# Interface changes in a nanobody against a yeast Cx9C domain protein

The target is an IMS import disulfide relay-system CHCH-CHCH-like Cx9C domain-containing protein from Saccharomycetales, or possibly one domain of it. The site is largely helical and mixes hydrophobic and polar side chains.

Target sequence: MDQTKPGFLDQFLLEDISRHCPHQFLSFHQCMTLPQPDPNQCFQQQVDLTKCIKTSVPSFAKIQNECFGKMQAYEACLKMNKSNTKSCSHELQNLRNCAFGTIDK

Starting nanobody (VHH), numbered sequentially: DVQLVESGGGLVQAGGSLRLSCAASGFTFSFIIMYWGRQAPGKGREWVSGILLGTDVTAYASSVKGRFTISRDNAKNTLYLQMNNLKPEDTALYYCARTEYDFNFNPFTGETHWGQGTQVTVSS

Predicted complex (target, then binder):
């Protein structure tokens, strides 16, 4: 499998979260499925999923720690280009390269 | 792109049963969340049941727990909702949905995409 393919890394991380945190993942997204009158309605589910990811999905935590600067650069680009996210493909590729290097070890 | 097509709705008397189907088409190999939701006349949408396909973890709204069962047939790429002991308050447009991720290393950004729906009407 070519681990550098755009969809491979996202799929790997999503599967890893689903495998280690299935109840928290489902609970959060079910809460977020429909509009909520209070934007903080799903905050506890978000906290529960975040805690599970940090404690049970080490590869995700490593990527967030080791690739923090590239994550910030990508997020900043997205904020500047909300209607044209394709303009941030270079920043996304830098982030994916960092994340791949982190997981491959 | 995945398309979602619901079927199996209709008119049924209270206490009766229906089985809804959601045919998914297109190519996808993912562990994803799929749902059934409904919208009664004059009301907002509500979720009914969800399933995490990779683990078969399921959940139900309290109003349908014990009466409805979500299931899937991966060979047919089809999601089902078995509805038993139907009540007039179950009358609604029923639709299936999937969560799609522009993941971007943030598992909280899933966006829900809905089918067109199938009408269920329960008479007293």
């Amino acid at each position: 499998m070519d681990q550098t393919k755009p969809g491979f890394l996202d799929q790997f991380l999503l599967e890893d979260i689903s495998r280690h945190c299935p109840h928290q993942f489902l609970s959060f997204h079910q809460c977020m499925t429909l509009p909520q009158p209070d934007p903080n309605q799903c905050f506890q589910q978000q906290v529960d999923l975040t805690k599970c990811i940090k404690t049970s999905v080490p590869s995700f935590a490593k990527i967030q720690n080791e690739c923090f600067g590239k994550m910030q650069a990508y997020e900043a680009c997205l904020k500047m280009n909300k209607s044209n996210t394709k303009s941030c493909s270079h920043e996304l590729q830098n982030l994916r390269n960092c994340a791949f290097g982190t997981i491959d070890k | 792109d995945v398309q979602l097509v619901e079927s199996g709705g209709g008119l049924v008397q209270a206490g009766g049963s229906l089985r809804l189907s959601c045919a998914a088409s297109g190519f996808t190999f993912s562990f994803i969340i799929m749902y059934w939701g409904r919208q009664a006349p004059g009301k907002g949408r509500e979720w009914v049941s969800g399933i995490l396909l990779g683990t078969d973890v399921t959940a139900y709204a309290s109003s349908v727990k014990g009466r409805f069962t979500i299931s899937r047939d991966n060979a047919k790429n089809t999601l089902y909702l078995q509805m038993n002991n139907l009540k007039p308050e179950d009358t609604a447009l029923y639709y299936c949905a999937r969560t799609e991720y522009d993941f971007n290393f943030n598992p909280f950004t899933g966006e829900t995409h809905w089918g067109q729906g199938t009408q269920v009407t329960v008479s007293s």

Initially, the binder's CDR1 touches target Q11, F25, H29 and T33, and CDR2 lies along target S18, P22, F25 and L26. CDR3 places aromatic rings against target residues including L13, F28 and F60. All structures and outcomes here are computed predictions, plausible but untested by experiment.

## Trial 1: G50→Y and A59→I

In CDR2, G50 grazes target L26 and A59 rests against it. Predicted binding for this variant shows a loss relative to the starting design. No reliable pose emerges, but the larger side chains may crowd the target helix.

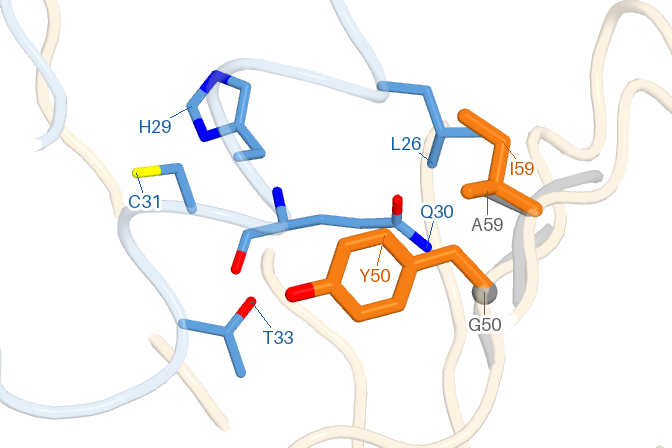
G50→Y and A59→I are overlaid on the earlier pose near target L26 and Q30, with old side chains gray, new ones orange and target residues blue. The close-ups each come from a single predicted structure, whose polar contacts are dashed; some don't hold up in repeat predictions, and the text doesn't count them.

## Trial 2: S30→A and Y101→R

CDR1 residue S30 touches target Q11, while Y101 in CDR3 contacts target L14, F25 and H29, hydrogen-bonding to the last. For predicted binding, the pair is harmful. The pose is uncertain, though charged arginine plausibly suits this partly hydrophobic patch less than tyrosine.

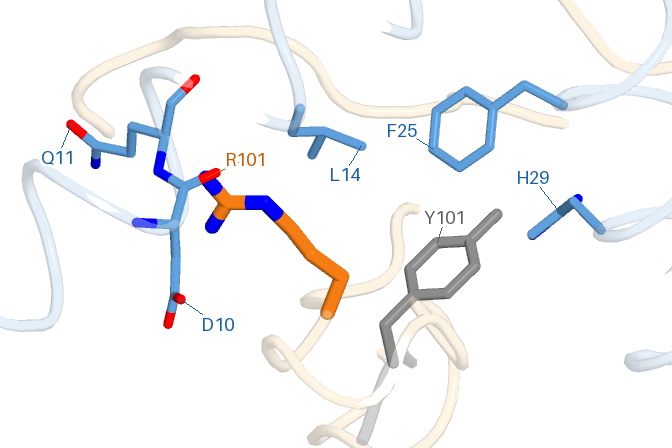
Y101→R is shown with target L14, F25 and H29.

## Trial 3: G50→Q, N104→F and F105→M

Binder G50 borders target L26. In CDR3, N104 meets target Y74, and F105 meets target I63, L95 and A99. The variant is expected to lose affinity. Without a dependable pose, the three effects remain unresolved.

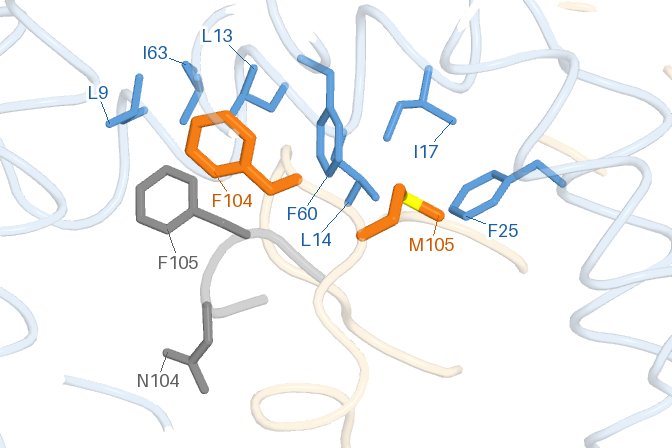
N104→F and F105→M are overlaid on the earlier pose near target L13, F60 and I63.

## Trial 4: F31→S and G50→H

F31 in CDR1 brushes target Q11, as binder G50 does target L26. Following these changes, the modelled complex shows impaired binding. Its geometry is unclear. Every larger residue tried at binder position 50 accompanies a loss, suggesting limited room, although none is tested alone.

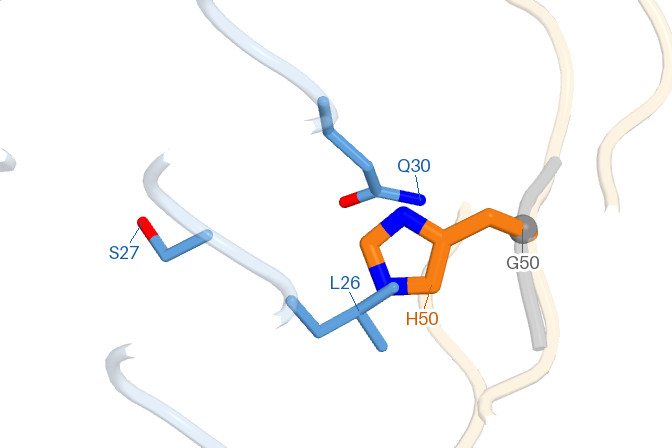
G50→H is overlaid on the earlier pose near target L26, S27 and Q30.

## Trial 5: T55→L and G110→Q

T55 in CDR2 contacts target S18, while G110 in CDR3 has no stable partner. The computed result is weaker binding than in the starting design. The variant cannot be placed reliably. Leucine may suit the polar neighbour poorly, or CDR3 may need glycine's flexibility.

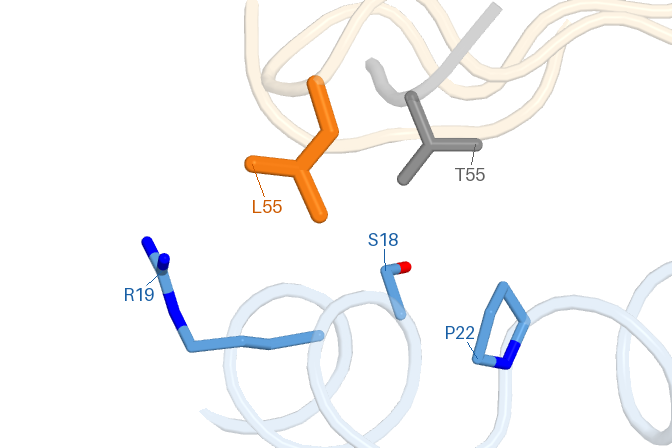
T55→L is shown with target S18, R19 and P22.

## Trial 6: F29→Y, D56→G and P107→I

These residues, in CDR1, CDR2 and CDR3 respectively, make no consistent target contact. The changes benefit predicted binding, and the variant becomes the current lead.

Binder Y29 now meets target Q11, I107 grazes target T85, and F108 gains target I53, while G56 has no partner. Tyrosine's hydroxyl may suit the polar glutamine, and removing proline may let CDR3 settle more closely.

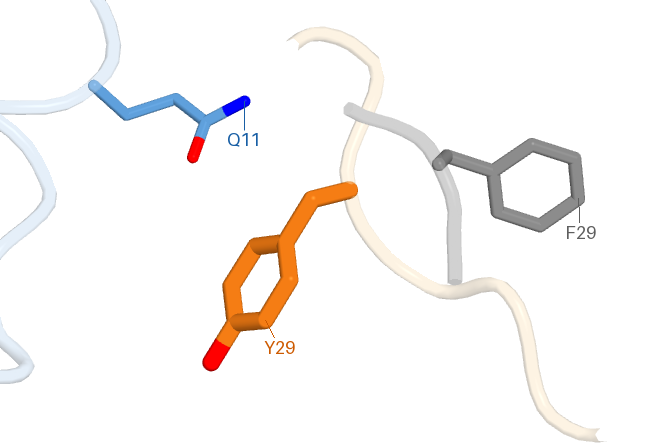
F29→Y is shown beside target Q11, with the old binder overlaid on the new pose.

## Trial 7: S30→T, F103→P and F108→Y

Binder S30 skims target Q11. In CDR3, F103 contacts target L13, I17, I53 and F60, and F108 contacts target L14, F25, F28, L49 and I53. The variant is predicted to lose affinity relative to the current lead.

The pose shifts, and binder T30 and P103 make only glancing contacts. Binder Y108 hydrogen-bonds to target T50 but leaves target L14, F25 and I53. Lost hydrophobic packing probably outweighs the new bond.

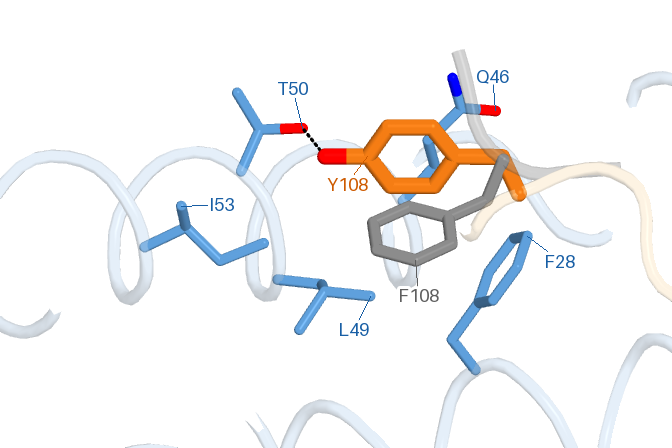
F108→Y is shown with target F28, L49 and T50, with the old binder overlaid on the new pose.

## Trial 8: I33→T and N104→I

I33 in CDR1 lies against target F25 and H29. Binder N104 touches target L92 and forms a backbone hydrogen bond with target Y74. After the changes, predicted binding is severely impaired. No trustworthy pose results, but threonine offers less nonpolar surface, and branched isoleucine could distort CDR3.

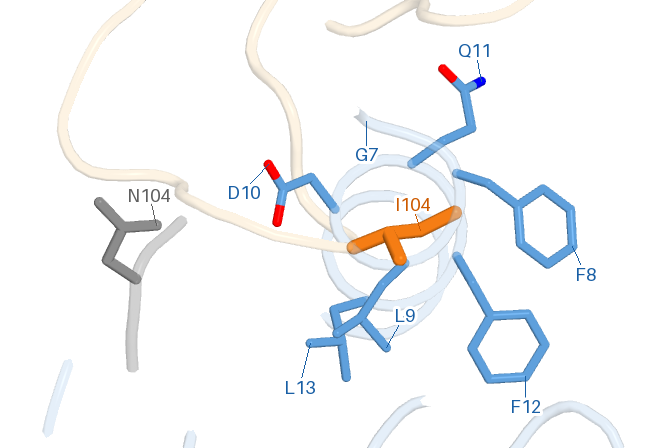
N104→I is overlaid on the earlier pose near target L9, D10 and L13.

## Trial 9: S30→W and Y35→H

In CDR1, S30 lightly touches target Q11, and Y35 rests on target H29 and T33. Computed binding is about level with the current lead, which is retained. Binder W30 has no lasting contact, while H35 hydrogen-bonds to target H29, perhaps offsetting the lost packing.

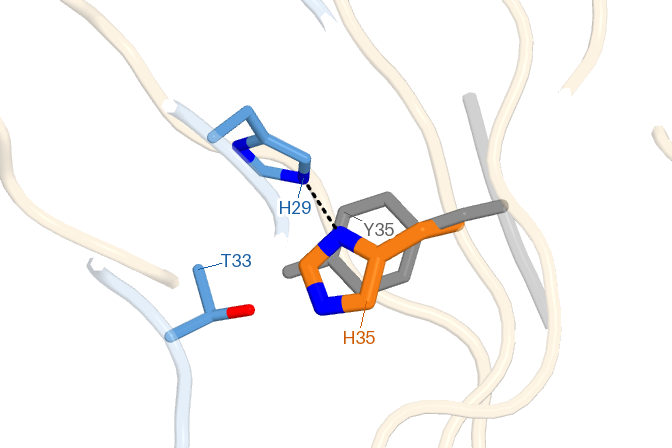
Y35→H is shown with target H29 and T33.

## Trial 10: Y35→K and F105→M

Binder Y35 contacts target H29 and T33, and F105 sits among target L13, F60, I63, L92, L95 and A99. The pair is very harmful to predicted binding. The pose is unresolved, but flexible chains may fill these sites less well than rigid rings.

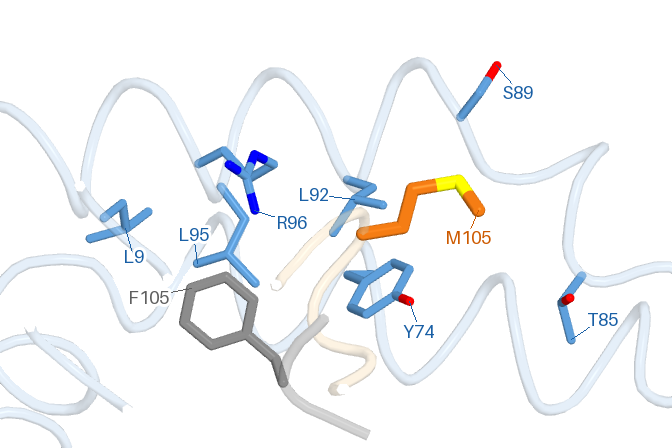
F105→M is overlaid on the earlier pose near target Y74, L92 and L95.

## Trial 11: T58→V, F103→Y and N104→Y

T58 in CDR2 grazes target L26. Binder F103 contacts target L13, I17, I53 and F60, and N104 engages target Y74 and L92. Affinity is expected to fall.

Binder V58 has no partner, and Y104 packs against target Y74 and L92 without the backbone hydrogen bond. Binder Y103 loses target I17 and I53, and F105 loses target L13, I63 and A99. The added bulk may unseat CDR3 from this hydrophobic surface.

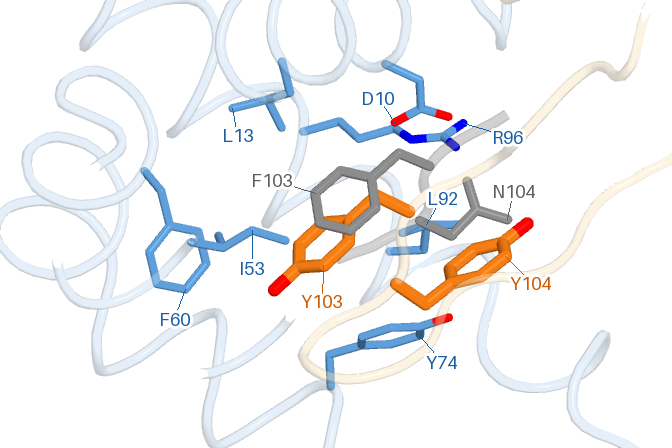
F103→Y and N104→Y are shown with target L13, F60, Y74 and L92.

## Trial 12: S30→G and N106→G

Binder S30 brushes target Q11, and N106 in CDR3 contacts target L78. Following the changes, the modelled complex shows improved binding, and this variant becomes the current lead.

Binder G30 and F31 form backbone hydrogen bonds with target Q11, as does binder F103 with target D10. Binder Y29 gains target F8, although G106 only skims target Q46 and Y101 loses its packing on target H29. Glycine's conformational freedom may bring both loops into better hydrogen-bonding positions.

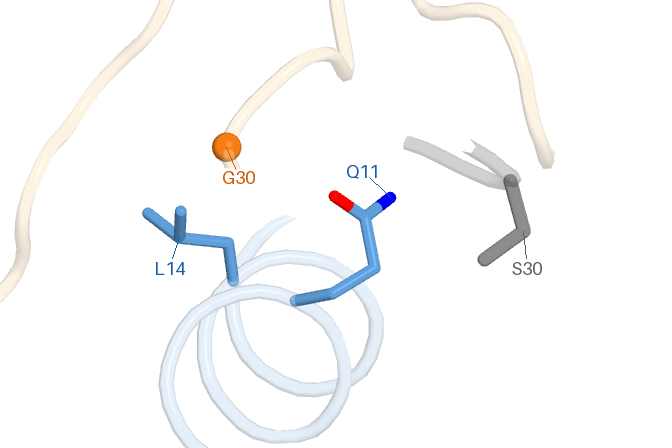
S30→G is shown with target Q11 and L14, with the old binder overlaid on the new pose.

## Trial 13: T28→S, Y29→S and I32→R

In CDR1, T28 grazes target Q11, Y29 covers target P6, G7, F8 and Q11, and I32 contacts target L14 and F25. The prediction is a large loss of binding relative to the current lead.

None of the replacements holds a contact, and binder G30 loses its hydrogen bond. Binder F31 moves onto target L14, S18 and F25. Serine is probably too small to replace the ring, and arginine too polar to replace isoleucine.

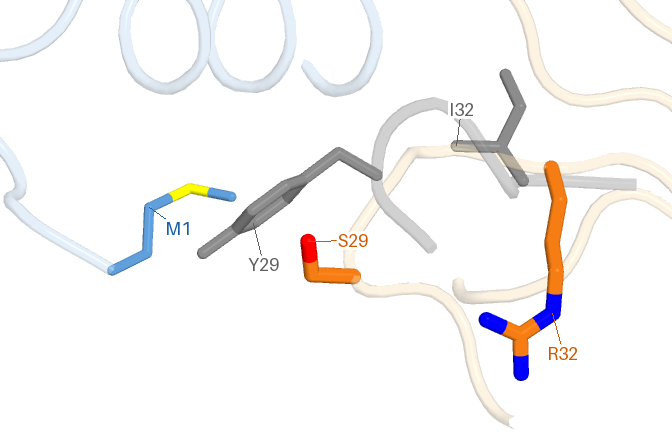
Y29→S and I32→R are shown with target M1, with the old binder overlaid on the new pose.

## Trial 14: L52→I and E111→I

L52 in CDR2 spans target S18, P22, F25 and L26, while E111 in CDR3 has no regular partner. For predicted binding, the changes are detrimental.

Binder I111 finds no partner either. Binder I52 loses target F25, which binder I33 picks up, and F103 loses its hydrogen bond to target D10. Isoleucine branches nearer the backbone than leucine, which may limit its reach.

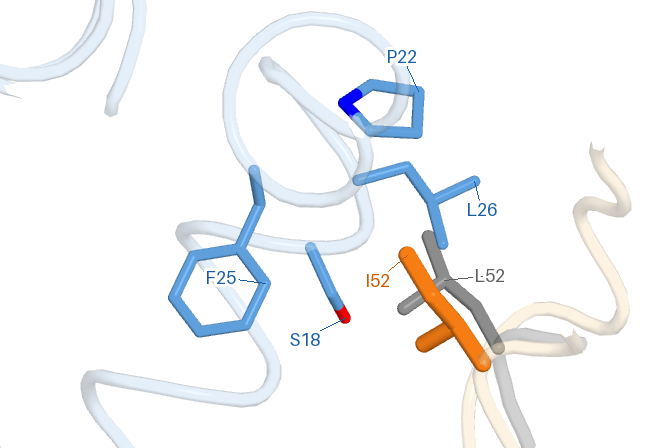
L52→I is shown with target S18, P22, F25 and L26.

## Trial 15: E100→Q, N104→D and T112→I

In CDR3, E100 and T112 lack stable contacts, while N104 engages target Y74 and L92. The variant is predicted to gain affinity and becomes the current lead.

Binder Q100 now meets target P6, and I112 meets target T33. Binder D104 keeps the asparagine's contacts but sits near the like-charged target D10, and F31 loses its hydrogen bond to target Q11. The new packing may outweigh these costs, so the aspartate itself need not be helpful.

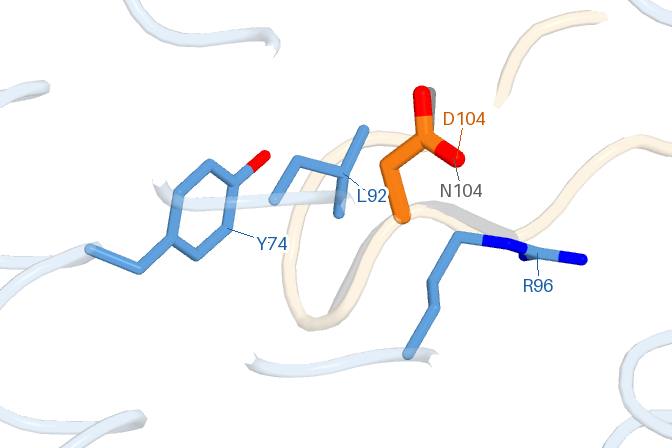
N104→D is shown with target Y74, L92 and R96.

## Trial 16: Y35→N, L52→N and Q100→Y

Binder Y35 contacts target H29 and T33, L52 spans target S18, P22, F25 and L26, and Q100 touches target P6. With these changes, modelled binding is greatly impaired.

Binder N35 hydrogen-bonds to target H29, but N52 merely brushes target S18 and Y100 has no partner. Binder I32 also leaves target L14 and F25. The polar asparagines probably cannot replace the lost packing.

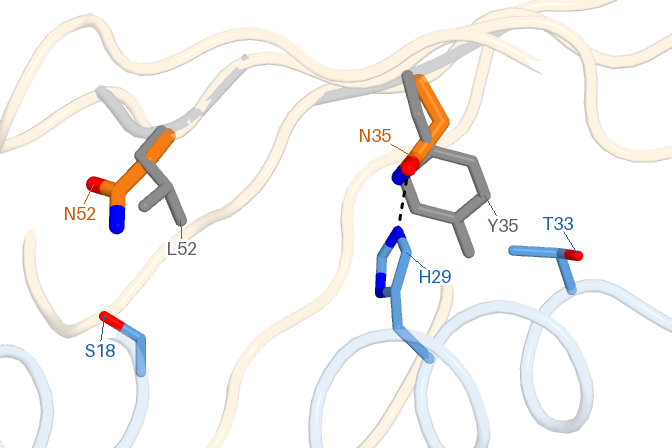
L52→N and Y35→N are shown with target S18, H29 and T33, with the old binder overlaid on the new pose.

## Trial 17: F31→Y, L52→I and Q100→E

Binder F31 skims target Q11, L52 covers the patch around target F25, and Q100 meets target P6. Computed binding falls far below that of the current lead.

Binder Y31 gains target E15, but I52 again misses target F25. Binder E100 and Y29 lose target P6, G30 loses its hydrogen bond, and I32 loses target L14. Disturbance of CDR1 may compound the cost at position 52.

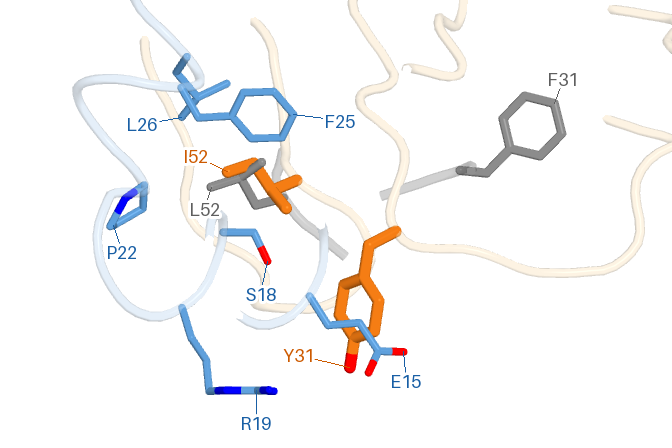
L52→I and F31→Y are shown with target E15, S18, P22 and F25.

## Trial 18: L52→I, D102→E and I112→T

Binder L52 contacts target F25 and its neighbours, D102 in CDR3 lies near the like-charged target D10, and I112 touches target T33. The combination harms predicted binding.

Binder I52 lacks target F25, T112 loses target T33, and E102 grazes target D10 while remaining negative. The reduced packing is a likely cause.

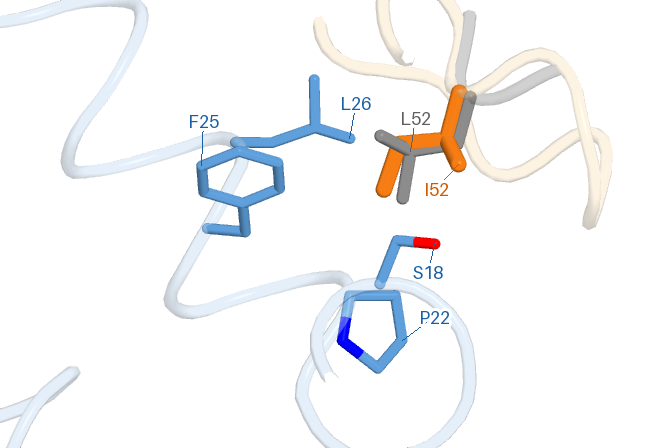
L52→I is shown against target S18, P22, F25 and L26.

## Trial 19: Y29→W and L52→H

Binder Y29 covers target P6, G7, F8 and Q11, and L52 contacts target S18, P22, F25 and L26. The variant is expected to lose much affinity. No credible pose is available, but tryptophan may be too bulky, or histidine too polar.

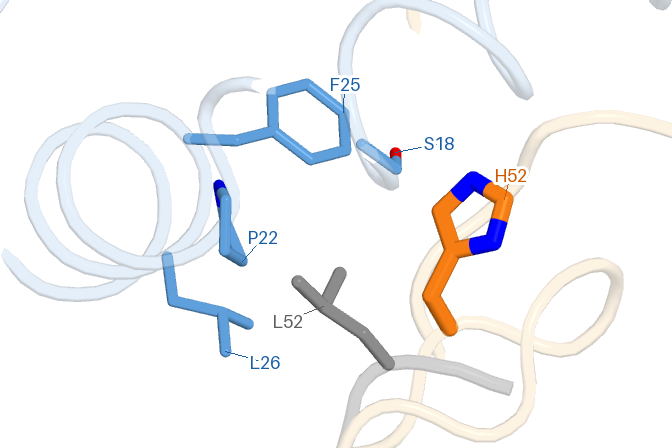
L52→H is shown with target S18, P22, F25 and L26.

## Final design

The best design is the trial 15 variant, carrying F29→Y, S30→G, D56→G, E100→Q, N104→D, N106→G, P107→I and T112→I. Its predicted binding is far better than that of the starting design, and its interface is modelled with moderate confidence.

Final sequence: DVQLVESGGGLVQAGGSLRLSCAASGFTYGFIIMYWGRQAPGKGREWVSGILLGTGVTAYASSVKGRFTISRDNAKNTLYLQMNNLKPEDTALYYCARTQYDFDFGIFTGEIHWGQGTQVTVSS

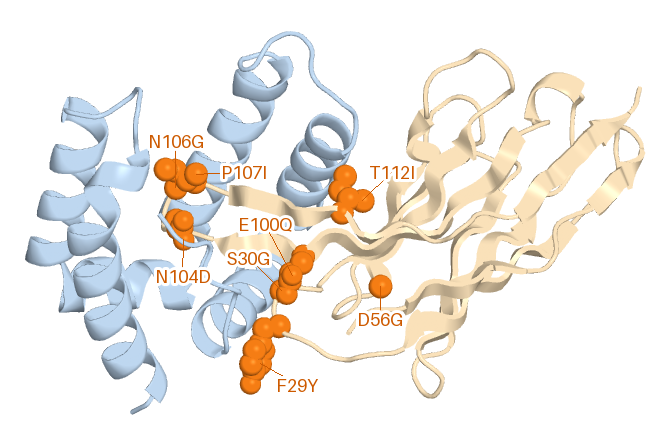
The final complex shows the target in pale blue and the binder in pale orange, with changed side chains as orange spheres.

## What the target wants from a binder

Every trial combines changes, so preferences at single positions are inferences. The predictions favor an aromatic CDR3, with F103 against target L13, I17, I53 and F60, F105 among target I63, L95 and A99, and F108 against target F25, F28 and L49. Binder Y101 adds a hydrogen bond to target H29. Along that target helix, they favor leucine at binder position 52, hydrophobic residues at 32 and 33, and a ring at 35, where histidine appears tolerated.

At the edges, the favored binder has Y29 and Q100 against target P6, I112 against target T33, and glycines at 30 and 106 forming backbone hydrogen bonds with target Q11 and Q46.

The predictions argue against enlarging binder G50, replacing L52 even with isoleucine, exchanging the CDR3 phenylalanines, or directing charged side chains at target L14 and F25.